The starting design is a 67-residue helical minibinder, and modelling cannot say with confidence how it sits on its target, a bacterial Pleckstrin homology domain-containing protein from Corynebacterium. Every structure and every verdict on binding here is computed rather than measured.

Target sequence: MAELSITDDRVTVTLTWWEKLASGRSHFALPLRTITAVEPVDSVVAAVAYERTKGRRVQATRIPGMTTTGVYAHDAEQTTTFLVCHREGPGIILDLMGATVDRIIVSTPKAQTYARALRKRLM

Starting binder: GKSSAKLSKKELAKELIKIAKDFGFKDTEIGKFILAFKDEKSGIALFLRKAAASKDPLKYLYDFINN

Structure prediction before any mutation:
Amino acid sequence: MAELSITDDRVTVTLTWWEKLASGRSHFALPLRTITAVEPVDSVVAAVAYERTKGRRVQATRIPGMTTTGVYAHDAEQTTTFLVCHREGPGIILDLMGATVDRIIVSTPKAQTYARALRKRLM
Amino acid sequence: GKSSAKLSKKELAKELIKIAKDFGFKDTEIGKFILAFKDEKSGIALFLRKAAASKDPLKYLYDFINN
Repeated sequence: MAELSITDDRVTVTLTWWEKLASGRSHFALPLRTITAVEPVDSVVAAVAYERTKGRRVQATRIPGMTTTGVYAHDAEQTTTFLVCHREGPGIILDLMGATVDRIIVSTPKAQTYARALRKRLM
Repeated sequence: GKSSAKLSKKELAKELIKIAKDFGFKDTEIGKFILAFKDEKSGIALFLRKAAASKDPLKYLYDFINN
């Protein structure tokens, strides 16, 4: 599973080896100031379904029942979402402003812990 | 690791399959993984294009995985 490293000035999403391959990225770093909302979810299924139904795939590996990892775009909203989402487990959703993508959805069993840590530093 | 100067995307994909099997991917998962190699919009296909274009594709692959 991907890991979040949270400091006073940034969040780094470190991908596992197969997530790196599936997305084509080695890591993803965000200044804390770009994060506008943090939402932990018990399951990423609804959020992933929304992105796949309403968006179009820009560069993403999609393996049904296994992963949706990469970038989706919403042309009407002119927004992009980076997903690292596996099966039906918990995850964290980050809304962003001024970053290279507008939203990140990451599968992680630590979703609640990360959300608490981020909210403490943001609010 | 092995040095390679000229590996096609197909040969690199075979190496990725071996690595995925060593990591515990099931045969049914490998089959789905292989389909992503042919999907030009997948991150895996993008990676294979970048690796095949590098000076040492196999080194590029293992450096990427281990880093």

Each mutant is compared with the parent sequence, meaning the best design up to that point. All edits are in the binder.

Q: If D39W is made, would you expect a stronger or weaker binder?

A: Weaker, by prediction, so Asp39 stays. A small acidic loop residue becomes a bulky aromatic one, but neither version is placed reliably enough for contacts to explain the loss.

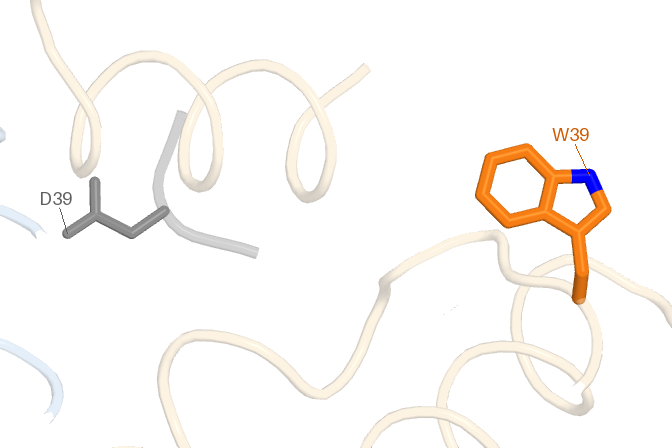
D39W, with the old binder laid onto the new pose, shows the old side chain in gray and the new in orange; target residues, blue in close-ups, are too distant to draw. Each close-up shows one of several predicted models, with close polar atoms joined by dashes; the text follows the consensus of the predictions, so the two can differ.

Q: Does K41N improve recognition of the target?

A: No, predicted recognition worsens, and Lys41 stays. This loop side chain loses length and positive charge. With both poses uncertain, no particular contact can be blamed.

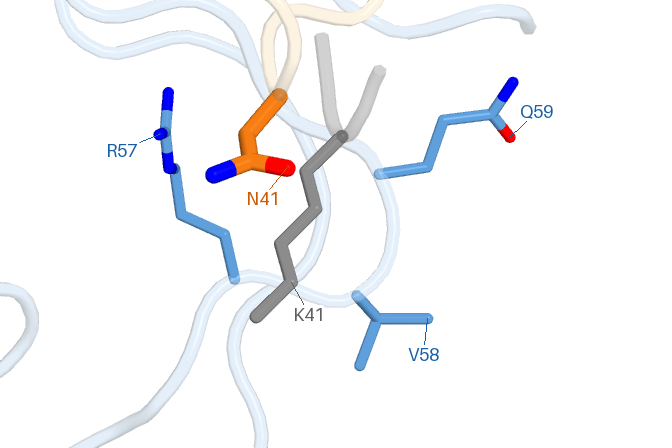
K41N with target Arg57, Val58 and Gln59.

Q: True or false: F64E strengthens binding to the target.

A: False; modelled binding is essentially unchanged, and Phe64 stays. The parent sequence has no dependable pose, while the mutant's Glu64, in helix 4, hydrogen-bonds to target Lys20. That bond uses the binder's backbone, so it says little about the acidic side chain.

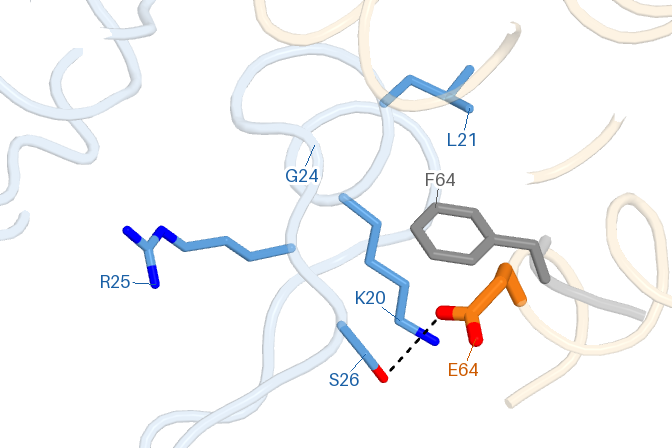
F64E with target Lys20, Leu21, Gly24, Arg25 and Ser26.

Q: Would you call the L16M mutant a stronger or weaker binder?

A: Neither; it is predicted to be comparable, so Leu16 stays. Methionine keeps this helix 1 position hydrophobic and similar in size, and the placement remains uncertain.

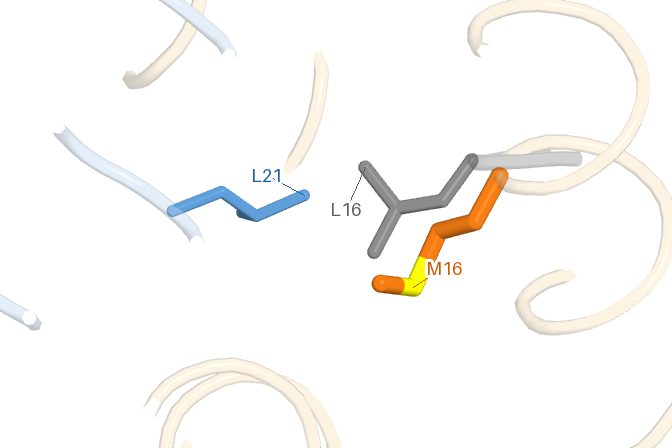
L16M beside target Leu21.

Q: Does F23Y confer better recognition of the target?

A: Yes, predicted recognition improves, and F23Y enters the parent sequence. Where no reliable contacts could be assigned before, Tyr23 in binder helix 1 rests against target Trp17 and Trp18. An aromatic ring with a polar tip may suit these tryptophans, though no hydrogen bond from the added hydroxyl is seen.

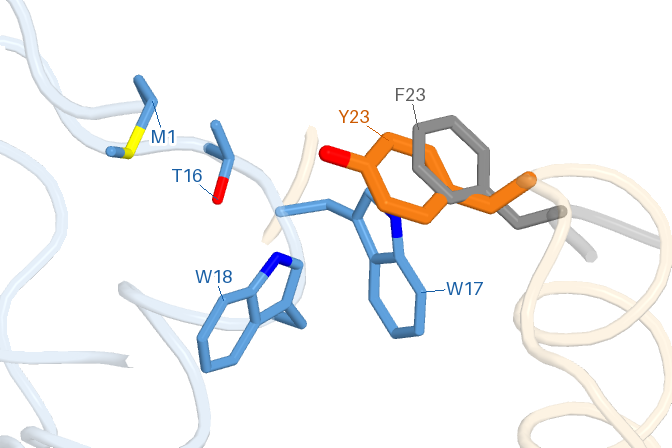
F23Y with target Met1, Thr16, Trp17 and Trp18.

Q: True or false: I44F strengthens binding.

A: True, computed binding improves, and I44F is kept. Ile44, in binder helix 3, touches target Leu21 and Thr61 and hydrogen-bonds to the latter through its backbone. Phe44 touches both, adds target Ala22, and trades that bond for a backbone-to-backbone one with target Leu21. The larger ring probably fills this patch more completely.

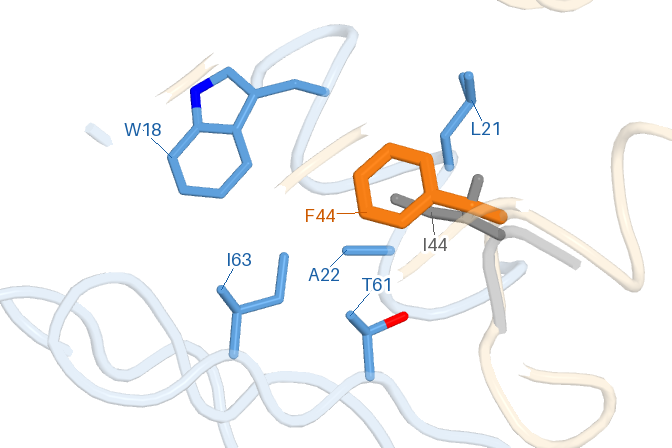
I44F with target Trp18, Leu21, Ala22, Thr61 and Ile63.

Q: If F44V is made, is the binder stronger or weaker?

A: Far weaker in the prediction, so Phe44 stays. The ring lies against target Leu21, Ala22 and Thr61, whereas with valine the binder has no trustworthy placement. Valine is likely too short to span that surface.

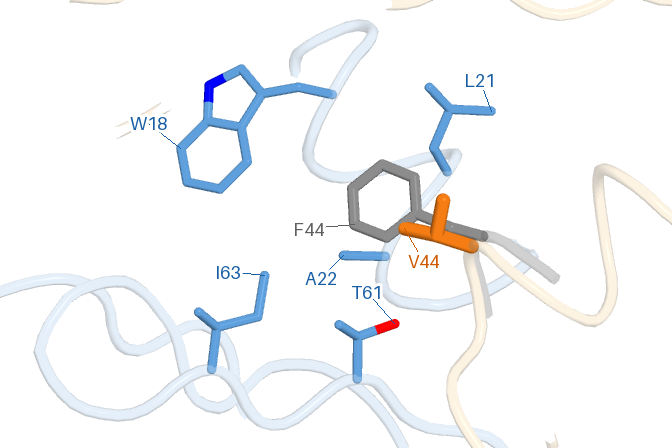
F44V with target Trp18, Leu21, Ala22, Thr61 and Ile63.

Q: Does L16I improve recognition of the target?

A: Yes, modelled recognition improves, and L16I is carried forward. Both isomers contact target Leu21 from helix 1. The gains appear in helix 4, where binder Phe64 reaches target Gly24 and Arg25, and binder Ile65 reaches target Leu21. Branching nearer the backbone may adjust how the helices settle on the target.

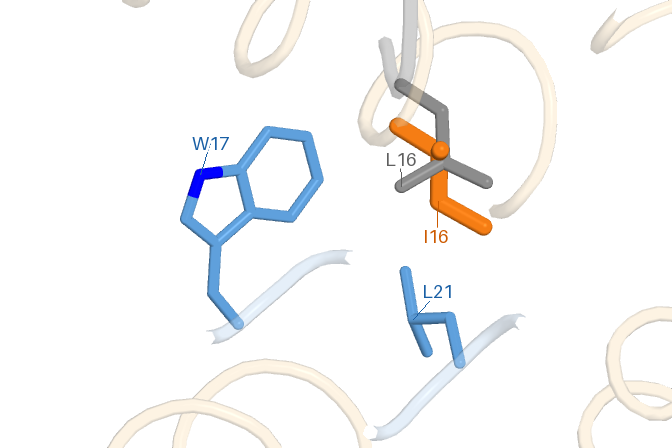
L16I with target Trp17 and Leu21.

Q: True or false: F44A strengthens binding.

A: False; predicted binding gets much weaker, and Phe44 stays. Alanine removes the ring that covers target Leu21, Ala22 and Thr61, and the pose becomes uncertain. This suggests that the ring anchors the binder.

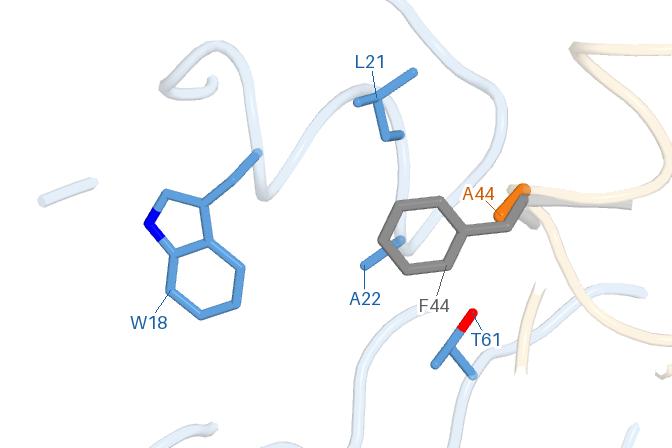
F44A with target Trp18, Leu21, Ala22 and Thr61.

Q: Would L46F give a stronger or weaker binder?

A: Stronger, as computed, so L46F joins the parent sequence. Either side chain meets target Gln59 from helix 3, and a flat ring may offer the glutamine a broader surface. The contacts do not clearly explain the gain, since binder Phe33 loses touch with target Trp18 and binder Asn67 loses its backbone hydrogen bond to target Lys20.

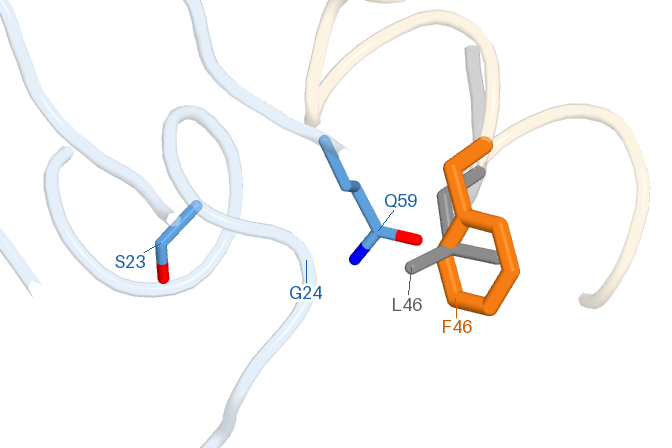
L46F with target Ser23, Gly24 and Gln59.

Q: Does I65V confer better recognition?

A: No, predicted recognition worsens sharply, and Ile65 stays. From helix 4, isoleucine contacts target Trp17 and Leu21, and its backbone hydrogen-bonds to target Lys20. Valine, one carbon shorter, keeps only the tryptophan contact. The backbones of binder Phe64 and Asn67 pick up bonds to target Lys20, apparently too little to offset the lost hydrophobic reach.

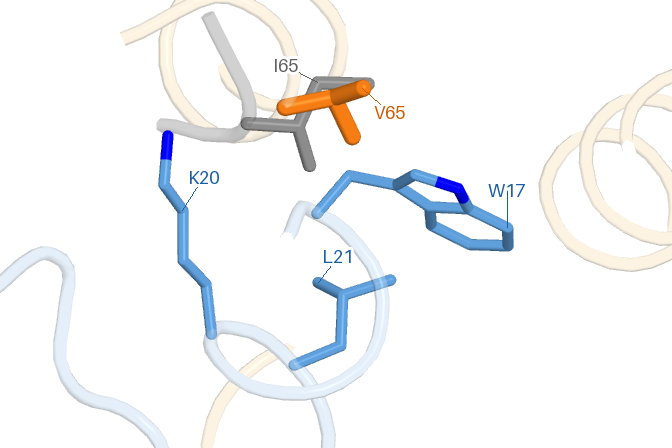
I65V with target Trp17, Lys20 and Leu21.

Q: True or false: G43L strengthens binding to the target.

A: False; modelled binding is far weaker, so Gly43 stays. This helix 3 glycine hydrogen-bonds to the backbone of target Ala22 and to target Thr61. Leucine keeps the latter bond and touches target Ala22, Ser23, Gln59 and Ala60, but loses the former.

Binder Phe44 also loses its backbone bond with target Leu21, and binder Phe64 leaves target Ser26, although binder Lys32 gains a bond to the backbone of target Pro64. The added bulk probably pries apart closely paired backbones.

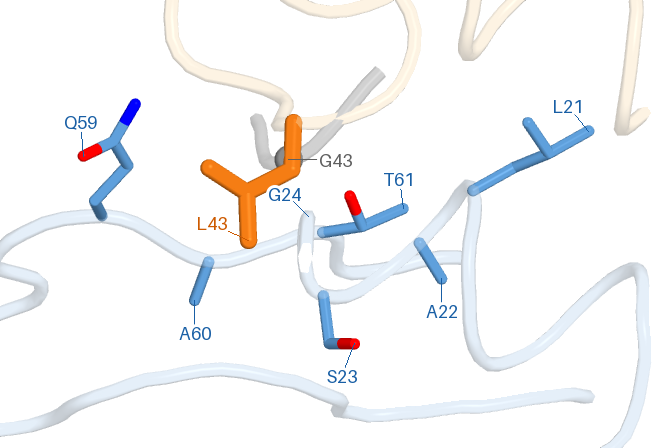
G43L with target Leu21 through Gly24 and Gln59 through Thr61.

Q: If F44V is made now, with L16I/L46F in place, is the binder stronger or weaker?

A: Far weaker again, by prediction, and Phe44 stays. Val44 retains the backbone bond with target Leu21 but none of the ring's packing against target Leu21, Ala22 and Thr61. The bond alone seems insufficient.

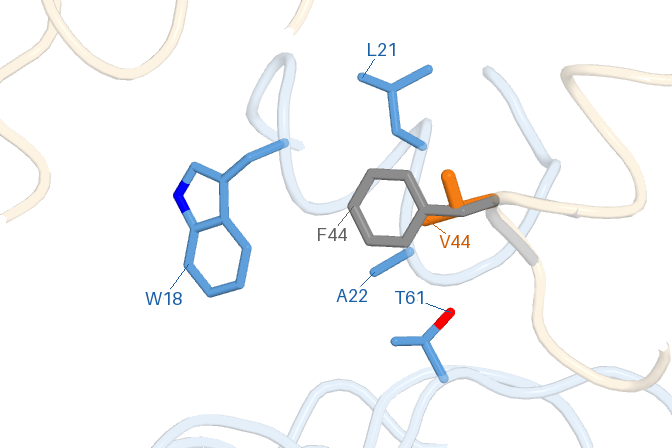
F44V with target Trp18, Leu21, Ala22 and Thr61.

Q: Does K41N improve recognition in the current parent sequence?

A: No, computed recognition is much worse, so Lys41 stays. Both loop residues pair their backbone with that of target Ala60, but only lysine lies against target Arg57. Since lysine and arginine are both positive, the benefit likely comes from lysine's long hydrocarbon stem.

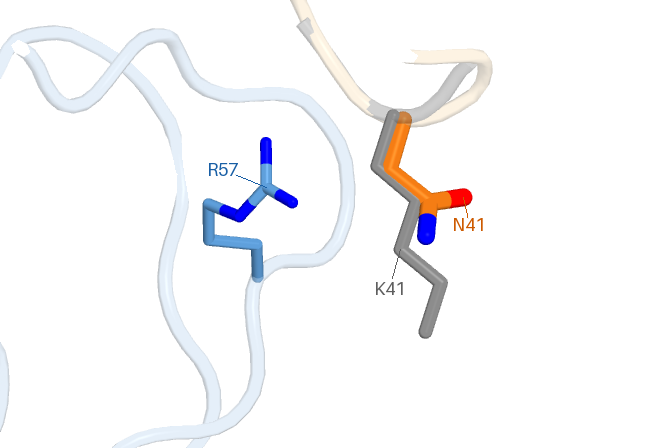
K41N beside target Arg57.

Q: True or false: I65L strengthens binding.

A: False; predicted binding gets weaker, and Ile65 stays. Leucine preserves the contacts with target Trp17 and Leu21 and the backbone bond to target Lys20, so local contacts do not explain the drop. Elsewhere, binder Lys41 comes away from target Arg57, perhaps because the altered branching shifts the fit.

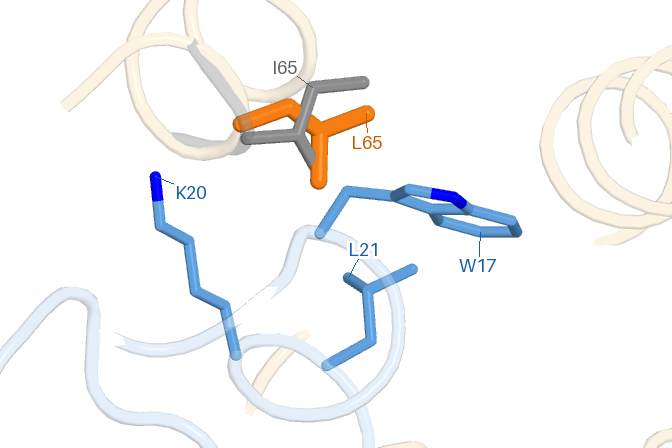
I65L with target Trp17, Lys20 and Leu21.

Q: Would you call the F47V mutant a stronger or weaker binder?

A: Stronger, in the model, and F47V is carried forward. Both residues touch target Leu21 from helix 3, so the contacts leave the gain unexplained. The smaller valine may provide that contact with less crowding.

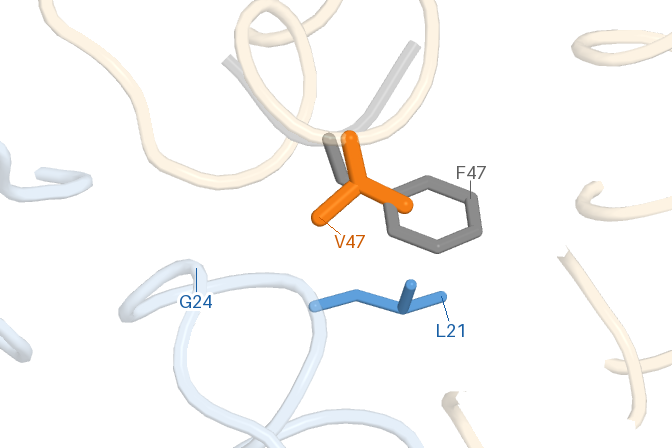
F47V with target Leu21 and Gly24.

Q: With Val47 in the binder, does G43L improve recognition?

A: No, predicted recognition is far worse, and Gly43 stays. Glycine makes its backbone bonds with target Ala22 and Thr61, while the leucine mutant cannot be placed reliably. Shrinking a neighbour one helical turn away apparently makes no room for leucine.

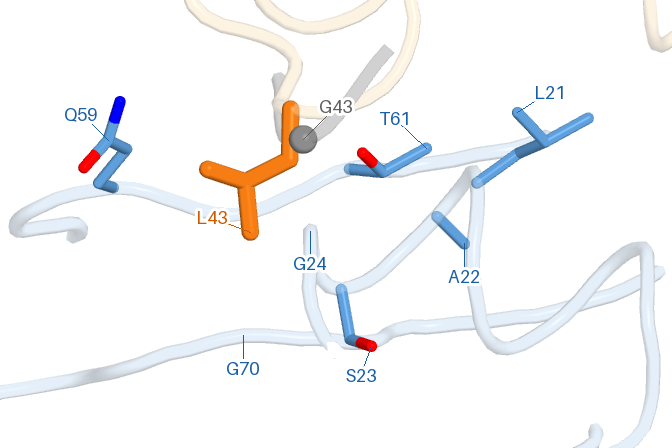
G43L with target Leu21 through Gly24, Gln59, Thr61 and Gly70.

Q: True or false: F44A strengthens binding in this parent sequence.

A: False; computed binding is much weaker, so Phe44 stays. Ala44 holds the backbone bond with target Leu21 but gives up the packing against target Leu21, Ala22 and Thr61. Binder Phe25 and Ser42 also lose target Met66 and Thr61, respectively. New contacts from binder Ala36, Asp39 and Val47, to target Ile63, Arg57 and Gly24 in that order, seem a poor substitute for the ring.

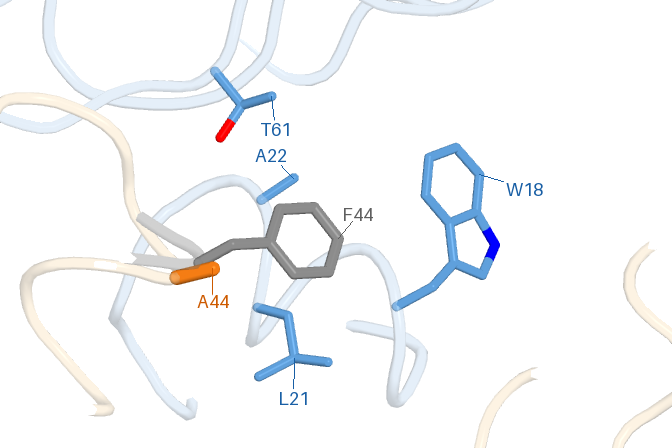
F44A with target Trp18, Leu21, Ala22 and Thr61.

The best design of the series carries L16I/F23Y/I44F/L46F/F47V. It is predicted to bind far better than the start, and its interface is modelled with confidence.

Final binder: GKSSAKLSKKELAKEIIKIAKDYGFKDTEIGKFILAFKDEKSGFAFVLRKAAASKDPLKYLYDFINN

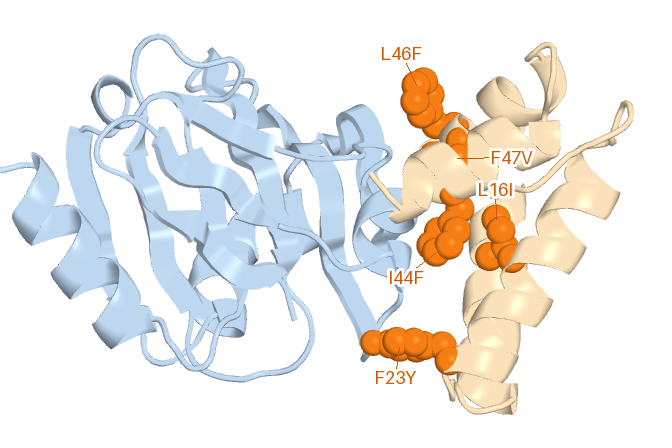
The final complex, with the target in pale blue, the binder in pale orange and side chains that differ from the start as orange spheres.

The predictions favor a binder that covers the target's hydrophobic helical patch of Trp17, Trp18, Leu21 and Ala22 while lying close along the neighbouring strand residues from Arg57 to Thr61. At the centre, binder position 43 does best as glycine, which allows close backbone hydrogen bonding, and position 44 as phenylalanine, whose ring bridges the target's helix and strand.

Around that pair, shape appears to matter as much as hydrophobicity. The favored binder residues are Tyr23 against target Trp17, Ile65 across target Trp17 and Leu21, the compact, branched Ile16 and Val47 against target Leu21, and Phe46 against target Gln59. In the binder's loop, the predictions prefer the long Lys41 and the acidic Asp39, which in the final model lie against target Arg57 and form a salt bridge with it, respectively.

They argue against leucine's bulk at binder position 43, small side chains at 44, valine or leucine at 65, asparagine at 41 and tryptophan at 39. Extra contacts elsewhere are not expected to make up for losing the central ring or the backbone bonds beside it.